Designing a minibinder against a Bacteroidota protein tyrosine phosphatase

Target phosphatase, possibly one domain of a larger protein: MKTVLMVCLGNICRSPLAEAILRSKIGDRDIKVDSAGTGDFHIGERPDTRAKSIAQKHNVSTEGIFCRQFQESDFDNFDEIYAMDTDNYNKLMDLARNNKDQYKIELILNLIEPGANKSVPDPYYGTQEDFELVFELLDKATDVIIEKYDQEHK

Starting binder, 76 residues: SRRELRERLFEQAKEMKKVLLARFEVKEDFTDEELLDVVDEVMDEHPGYTEPETKYVVYDRLQEKAEERAERERRR

Backbone model:
Amino acid sequence: MKTVLMVCLGNICRSPLAEAILRSKIGDRDIKVDSAGTGDFHIGERPDTRAKSIAQKHNVSTEGIFCRQFQESDFDNFDEIYAMDTDNYNKLMDLARNNKDQYKIELILNLIEPGANKSVPDPYYGTQEDFELVFELLDKATDVIIEKYDQEHK
Amino acid sequence: SRRELRERLFEQAKEMKKVLLARFEVKEDFTDEELLDVVDEVMDEHPGYTEPETKYVVYDRLQEKAEERAERERRR
Repeated sequence: MKTVLMVCLGNICRSPLAEAILRSKIGDRDIKVDSAGTGDFHIGERPDTRAKSIAQKHNVSTEGIFCRQFQESDFDNFDEIYAMDTDNYNKLMDLARNNKDQYKIELILNLIEPGANKSVPDPYYGTQEDFELVFELLDKATDVIIEKYDQEHK
Repeated sequence: SRRELRERLFEQAKEMKKVLLARFEVKEDFTDEELLDVVDEVMDEHPGYTEPETKYVVYDRLQEKAEERAERERRR
């Protein structure tokens, strides 16, 4: 079982989309995916309606996703933790207890462009075009997660 | 500084309100005083928040106000 956690600030836009997109690609693979937020603003809420809308446009379901805050036990329960932006990354690094926890944390766009340390922009403040861009970036990044899994399990 | 953060958030709030007014089709604009009041309230309520966290809450609160205005404008 490979366990993957997607993390952003609010857990209503970026990380729910990343979770939903990866979940749509898993198929029969032994992968579990979840998401969480570094903030506490929307705990218990469903994803932002704009995020649901863009996912639906691409035939990706966000059903069953509810906002929750990242917690220390997530370092124990997840193998790979993907931060959406550098602020998320830095917050997770501050919460990490040791080097083992730190090694689990990565910027999700480094999957596409290793070492570039680029961030997925927060579409919360923007328009539908911003959500489209975020979807495209996360679609590419989650493809890399699947490809890596398949290479490791051949 | 607090003053520098407040000024940055105020300038961001001016851009935020444009997006919100268009999105919710609100005709009644926010005044500079109204935007500053929101910024001040959020900063006072959450003194330990980082700038990104504070920005997030400012937008969230402005969104609530825009939605309220949209509802009132529909009812006449």

The target site combines loop residues, including Leu9, Gly10, Asp40, Phe41, His42, Tyr124 and Tyr125, with helix residues such as Arg50, Asp87 and Lys91. The binder meets it mainly through helix 3. Nothing here is measured: structures and outcomes alike are computed predictions.

Each candidate is made from the working design, the best binder so far, and compared with it. Residues belong to the binder unless assigned to the target.

1. Problem: How should Glu53→Lys, Lys55→Met and Tyr56→Gln together rank against the starting binder? Solution: Far below it in predicted binding. Originally, these helix 3 residues touch target Phe41 and Tyr125, and Tyr56 hydrogen-bonds to target His42. The candidate cannot be placed reliably, and no single replacement can be blamed.

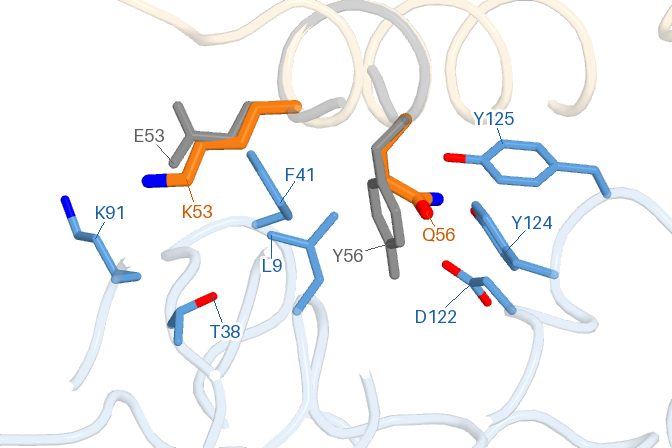
Tyr56→Gln and Glu53→Lys overlaid on the earlier pose, with old side chains gray, new ones orange and target residues, including Phe41 and Lys91, blue. Here and below, any dashes link polar atoms that lie close in one sampled model; the description keeps to bonds found in a majority of the models.

2. Problem: What do Met16→Arg, Pro52→Leu and Glu53→Asn do to affinity? Solution: They sharply reduce predicted affinity. Met16 in helix 1 lies against target Tyr125, Pro52 grazes the site, and Glu53 meets target Phe41. The new contacts are uncertain, though a charge at 16 may suit the ring less well than greasy methionine.

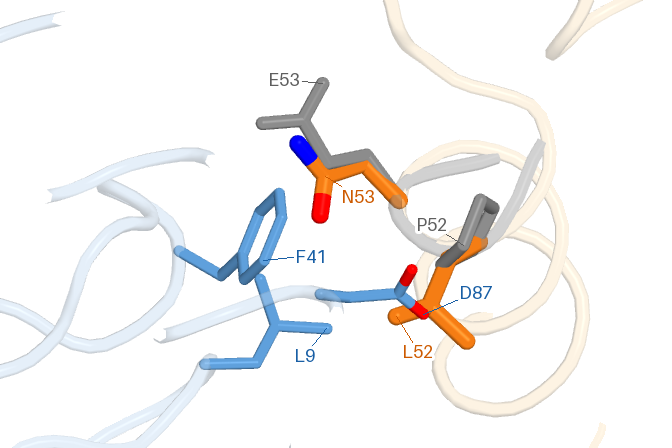
Glu53→Asn and Pro52→Leu overlaid on the earlier pose, with target Leu9, Phe41 and Asp87.

3. Problem: How does Glu15→Lys stack up against the working design? Solution: Roughly level in predicted binding, and it is not kept. Neither side chain at this helix 1 position keeps contact with the target, which probably explains why reversing the charge matters little.

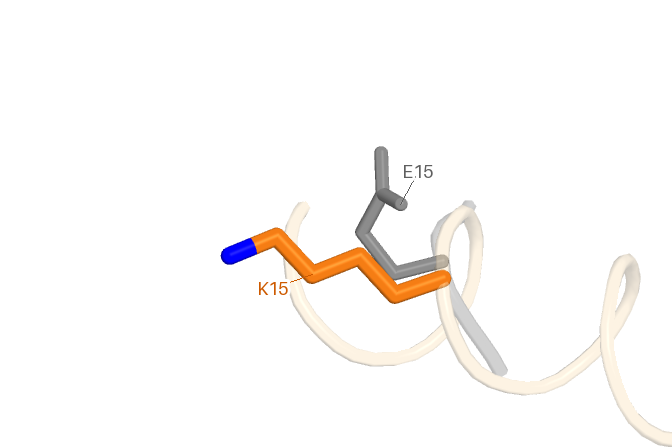
Glu15→Lys, with no target residue near enough to draw.

4. Problem: Where should Gln63→Trp rank? Solution: Below the working design, by prediction. Gln63 in helix 3 only brushes target Arg50 and Tyr124. Bulky tryptophan may not fit this edge, but there is no dependable pose to confirm that.

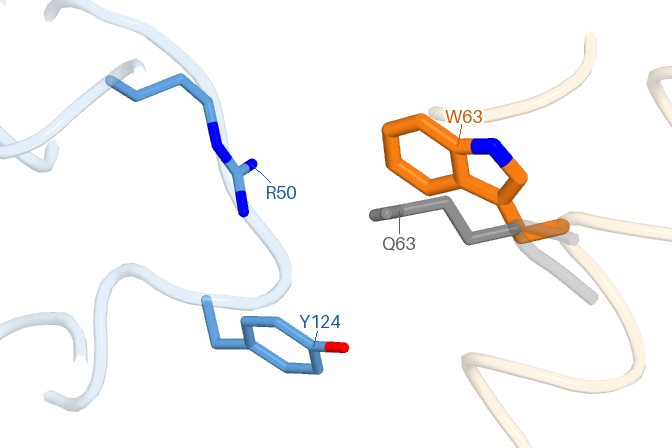
Gln63→Trp with target Arg50 and Tyr124.

5. Problem: What happens to affinity with Glu53→Pro, Lys55→Tyr, Tyr56→Asn and Tyr59→Phe? Solution: It is predicted to fall steeply. Phenylalanine lacks the hydroxyl with which Tyr59 can bond to the backbone of target Tyr124, and proline may distort helix 3. Both are possible causes, since the candidate's placement is unresolved.

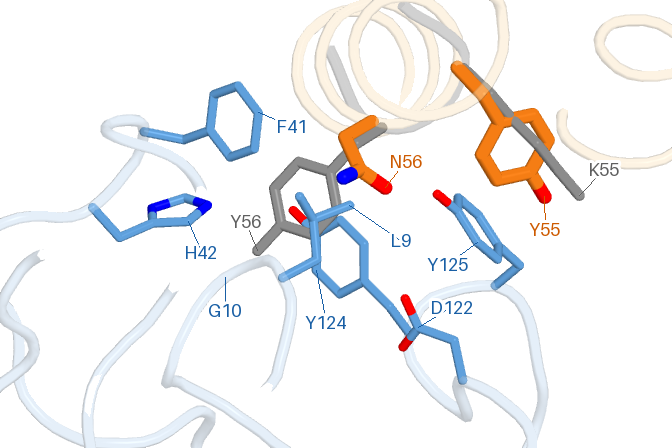
Tyr56→Asn and Lys55→Tyr overlaid on the earlier pose, with target Phe41, His42 and Tyr125.

6. Problem: How does a candidate with Val19→Ile, Lys55→Tyr, Tyr56→Leu and Val57→Arg compare? Solution: Far behind in modelled binding. Val19 skims target Tyr125 and Gly126, while Tyr56 and Val57 rest on target Phe41. Arginine could disturb that nonpolar packing, but no trustworthy arrangement emerges.

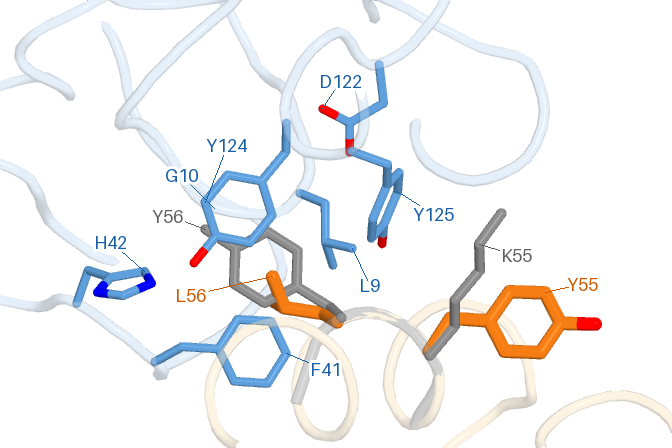
Tyr56→Leu and Lys55→Tyr overlaid on the earlier pose, with target Leu9, Phe41 and Tyr125.

7. Problem: How should Glu53→Leu, Tyr56→Asp and Gln63→Leu be ranked? Solution: Below the working design in computed binding. Tyr56 sits against target Leu9 and Phe41, where burying a charged aspartate would plausibly be costly. The new contacts are unknown, and either leucine may contribute.

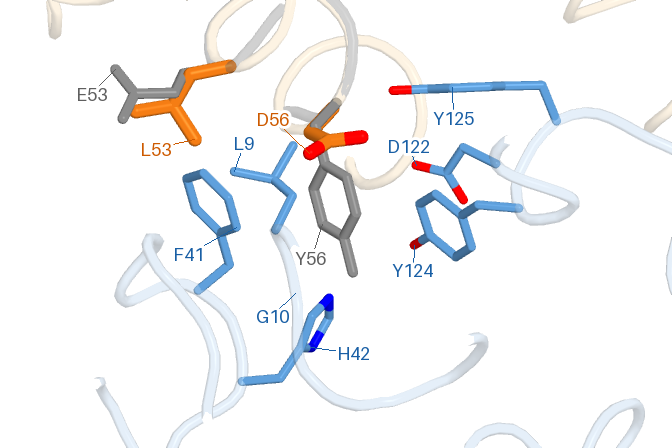
Tyr56→Asp and Glu53→Leu overlaid on the earlier pose, with target Leu9, Phe41 and His42.

8. Problem: What do Val19→Phe, Lys55→Leu and Val57→Ser do to affinity? Solution: They lower the expected affinity. Serine offers target Phe41 less nonpolar surface than Val57, and the other replacements reshape the face beside target Tyr125. Without a settled pose, the cause stays open.

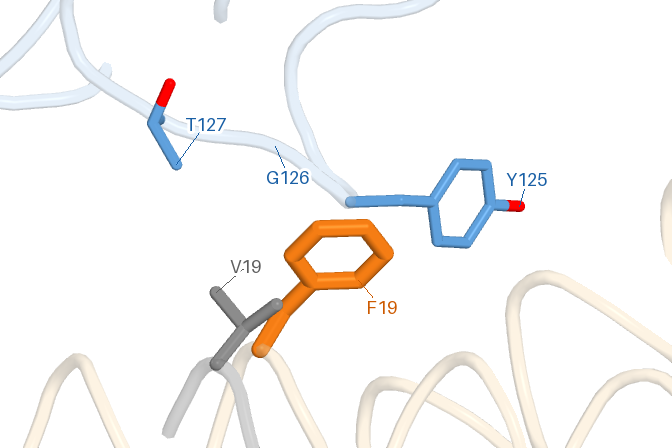
Val19→Phe with target Tyr125, Gly126 and Thr127.

9. Problem: How do Tyr49→Asn, Lys55→Ala and Tyr56→Phe stack up? Solution: Behind the working design, by prediction. Loop residue Tyr49 hydrogen-bonds to target Asp40 and touches target Phe41, while Lys55 lies along target Tyr125. Shorter side chains may fail to reach these partners, although the new geometry is uncertain.

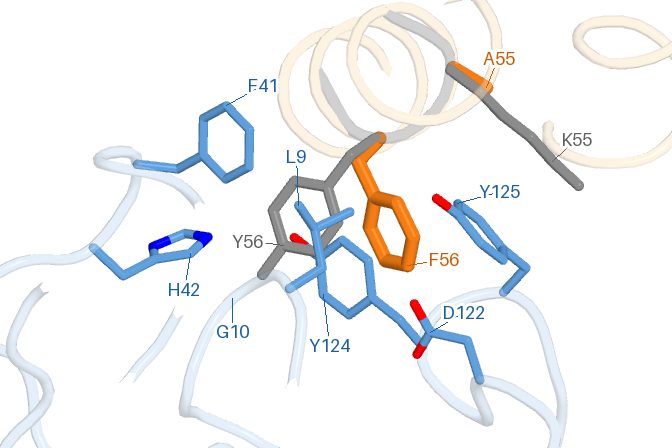
Tyr56→Phe and Lys55→Ala overlaid on the earlier pose, with target Phe41, His42 and Tyr125.

10. Problem: Where does a candidate with Arg23→Gln, Pro52→Met and Tyr56→Asn rank? Solution: Below the working design in predicted binding. Arg23 in helix 1 leans on target Arg50 despite their shared positive charge. Any relief from that repulsion is apparently outweighed, and the candidate finds no convincing placement.

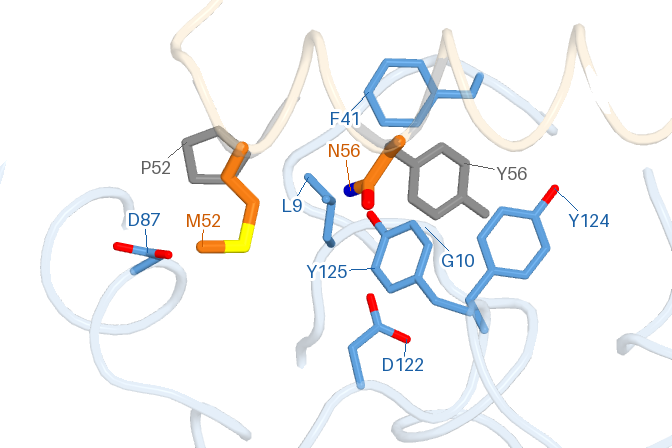
Tyr56→Asn and Pro52→Met overlaid on the earlier pose, with target Leu9, Phe41 and Asp87.

11. Problem: What does Tyr56→Val do to affinity? Solution: It greatly raises predicted affinity and is carried forward. Valine retains the packing against target Leu9 and Phe41 and the backbone hydrogen bond with target Tyr125, but gives up target Gly10, His42 and Tyr124. Asp60 now hydrogen-bonds to target His42 instead. Tyrosine may have crowded this spot. Earlier candidates also shrink residue 56, but with different chemistry and accompanying replacements, so they do not isolate size.

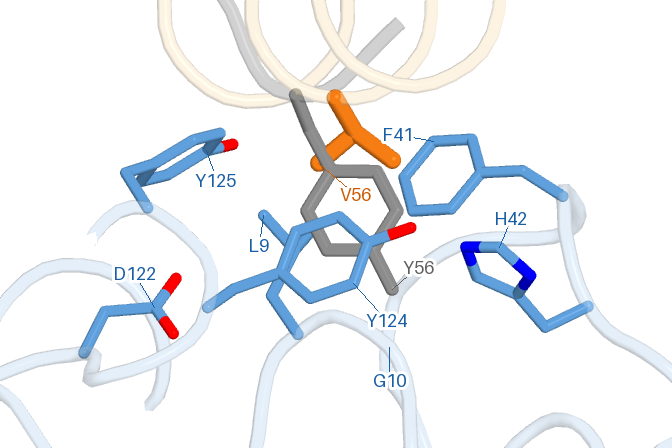
Tyr56→Val with target Leu9, Phe41, His42 and Tyr125.

12. Problem: How do Phe30→Leu, Glu53→Asp and Val56→His compare with the Val56 working design? Solution: Ahead in predicted binding, and all three are kept. His56 preserves valine's contacts, touches target His42 and Tyr124, and hydrogen-bonds to that histidine, perhaps because a compact polar ring fits here. Asp53 stays against target Phe41 and gains a salt bridge to target Lys91, though it nears the like charge of target Asp87. Thr50 also gains packing and a hydrogen bond with target Lys91. Loop position 30 has no lasting target contact either way. The credit belongs to the set.

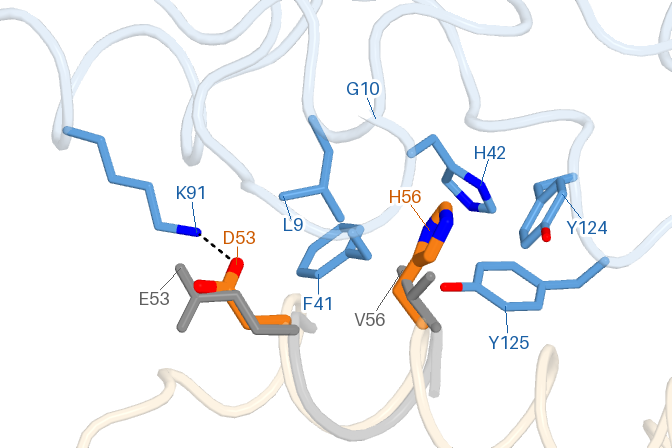
Val56→His and Glu53→Asp with target Phe41, His42 and Lys91.

13. Problem: How should Glu67→Met be ranked? Solution: Far below the working design in modelled binding. Neither residue at this helix 3 position steadily touches the target. Elsewhere, Thr50 loses its hold on target Lys91, and Asp53 is no longer near target Asp87. The effect may be indirect, as local contacts do not explain it.

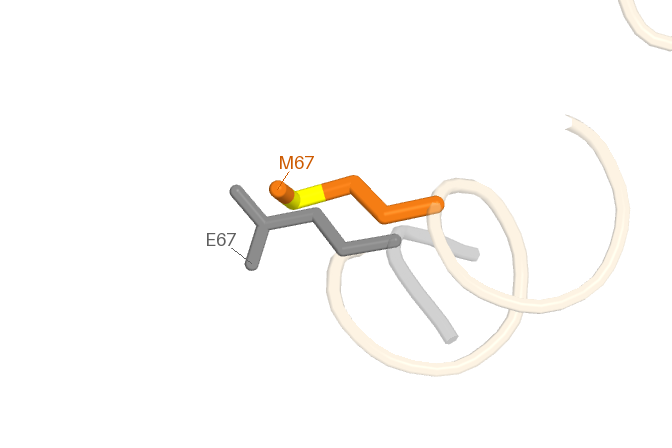
Glu67→Met, with no target residue near enough to draw.

14. Problem: What do Lys27→Ser, Val38→Ala, Pro52→Ser and Lys65→Leu do to affinity? Solution: They raise predicted affinity, and all four join the working design. Pro52 merely rests against target Asp87, whereas serine, able to donate and accept hydrogen bonds, engages target Asp87 and Lys91. Tyr49 adds packing against target Asp40, and Asp53 no longer sits close to target Asp87. Positions 27, 38 and 65 lack steady target contacts before and after, making Ser52 a plausible but unisolated cause.

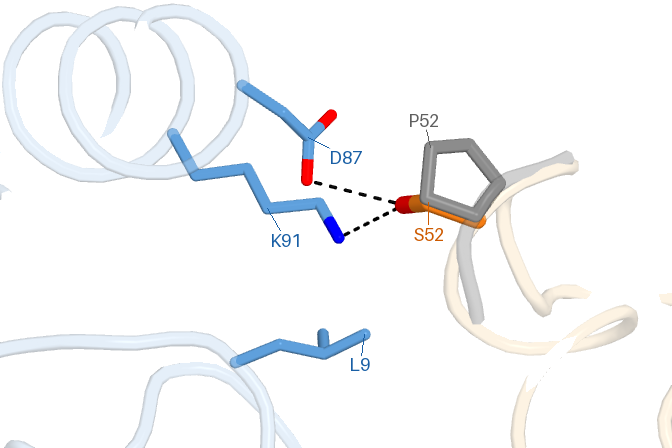
Pro52→Ser with target Leu9, Asp87 and Lys91.

15. Problem: How do Tyr49→Val, Lys55→Tyr, Val57→Tyr and Asp60→Thr stack up? Solution: Far behind in computed binding. Valine cannot reproduce the Tyr49 side-chain hydrogen bond to target Asp40, and threonine may miss those from Asp60 to target His42 and Tyr124. The pose is too uncertain to separate these effects from the added rings.

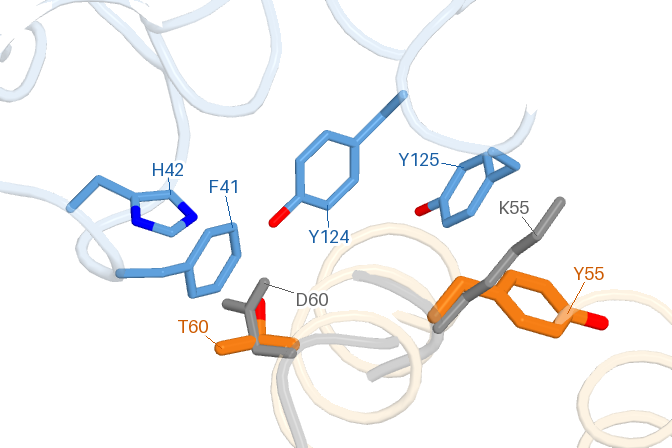
Asp60→Thr and Lys55→Tyr overlaid on the earlier pose, with target His42, Tyr124 and Tyr125.

16. Problem: Where do Arg23→Asp, Tyr49→Leu and Lys55→Arg rank? Solution: Far below the working design, by prediction. Aspartate could in principle attract target Arg50, but leucine lacks the hydroxyl for target Asp40, and arginine may alter packing against target Tyr125. No reliable complex shows which matters.

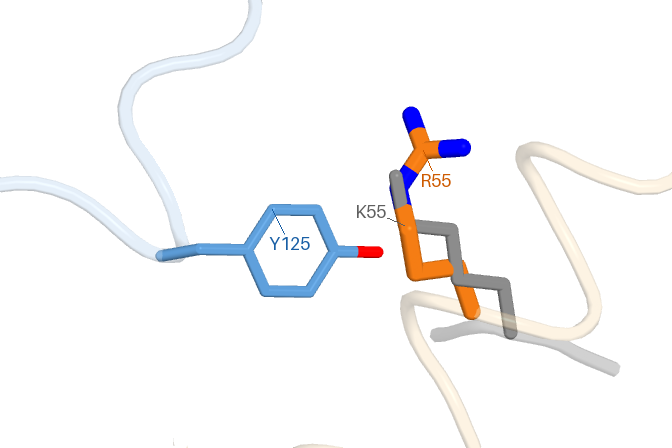
Lys55→Arg with target Tyr125.

The best design overall is candidate 14: SRRELRERLFEQAKEMKKVLLARFEVSEDLTDEELLDAVDEVMDEHPGYTESDTKHVVYDRLQELAEERAERERRR

It carries Lys27→Ser, Phe30→Leu, Val38→Ala, Pro52→Ser, Glu53→Asp, Tyr56→His and Lys65→Leu. It is predicted to bind far better than the starting binder, with a confidently modelled interface.

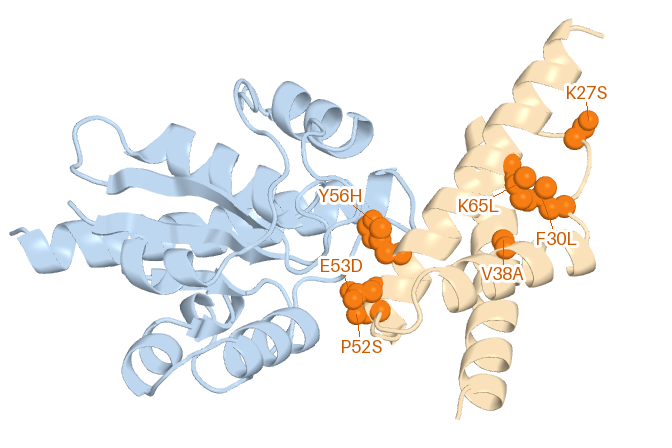
The final complex, with the target pale blue, the binder pale orange and side chains that differ from the start as orange spheres.

The predictions favor a compact residue at 56 against target Leu9 and Phe41: valine, the only gain isolated to one replacement, or histidine, which also bonds to target His42. They favor small polar partners for the charged patch, with Thr50, Ser52 and Asp53 engaging target Lys91, and Ser52 also reaching target Asp87.

The favored designs keep Met16, Lys55 and Tyr59 against target Tyr125, Tyr49 and Val57 against target Phe41, and Asp60 bonded to target His42 and Tyr124. Every candidate replacing Tyr49, Lys55 or Val57 falls behind, though none tests those positions alone. The predictions argue against replacing several of these supports at once, against tryptophan at 63, and against methionine at 67, even though that position has no steady target contact.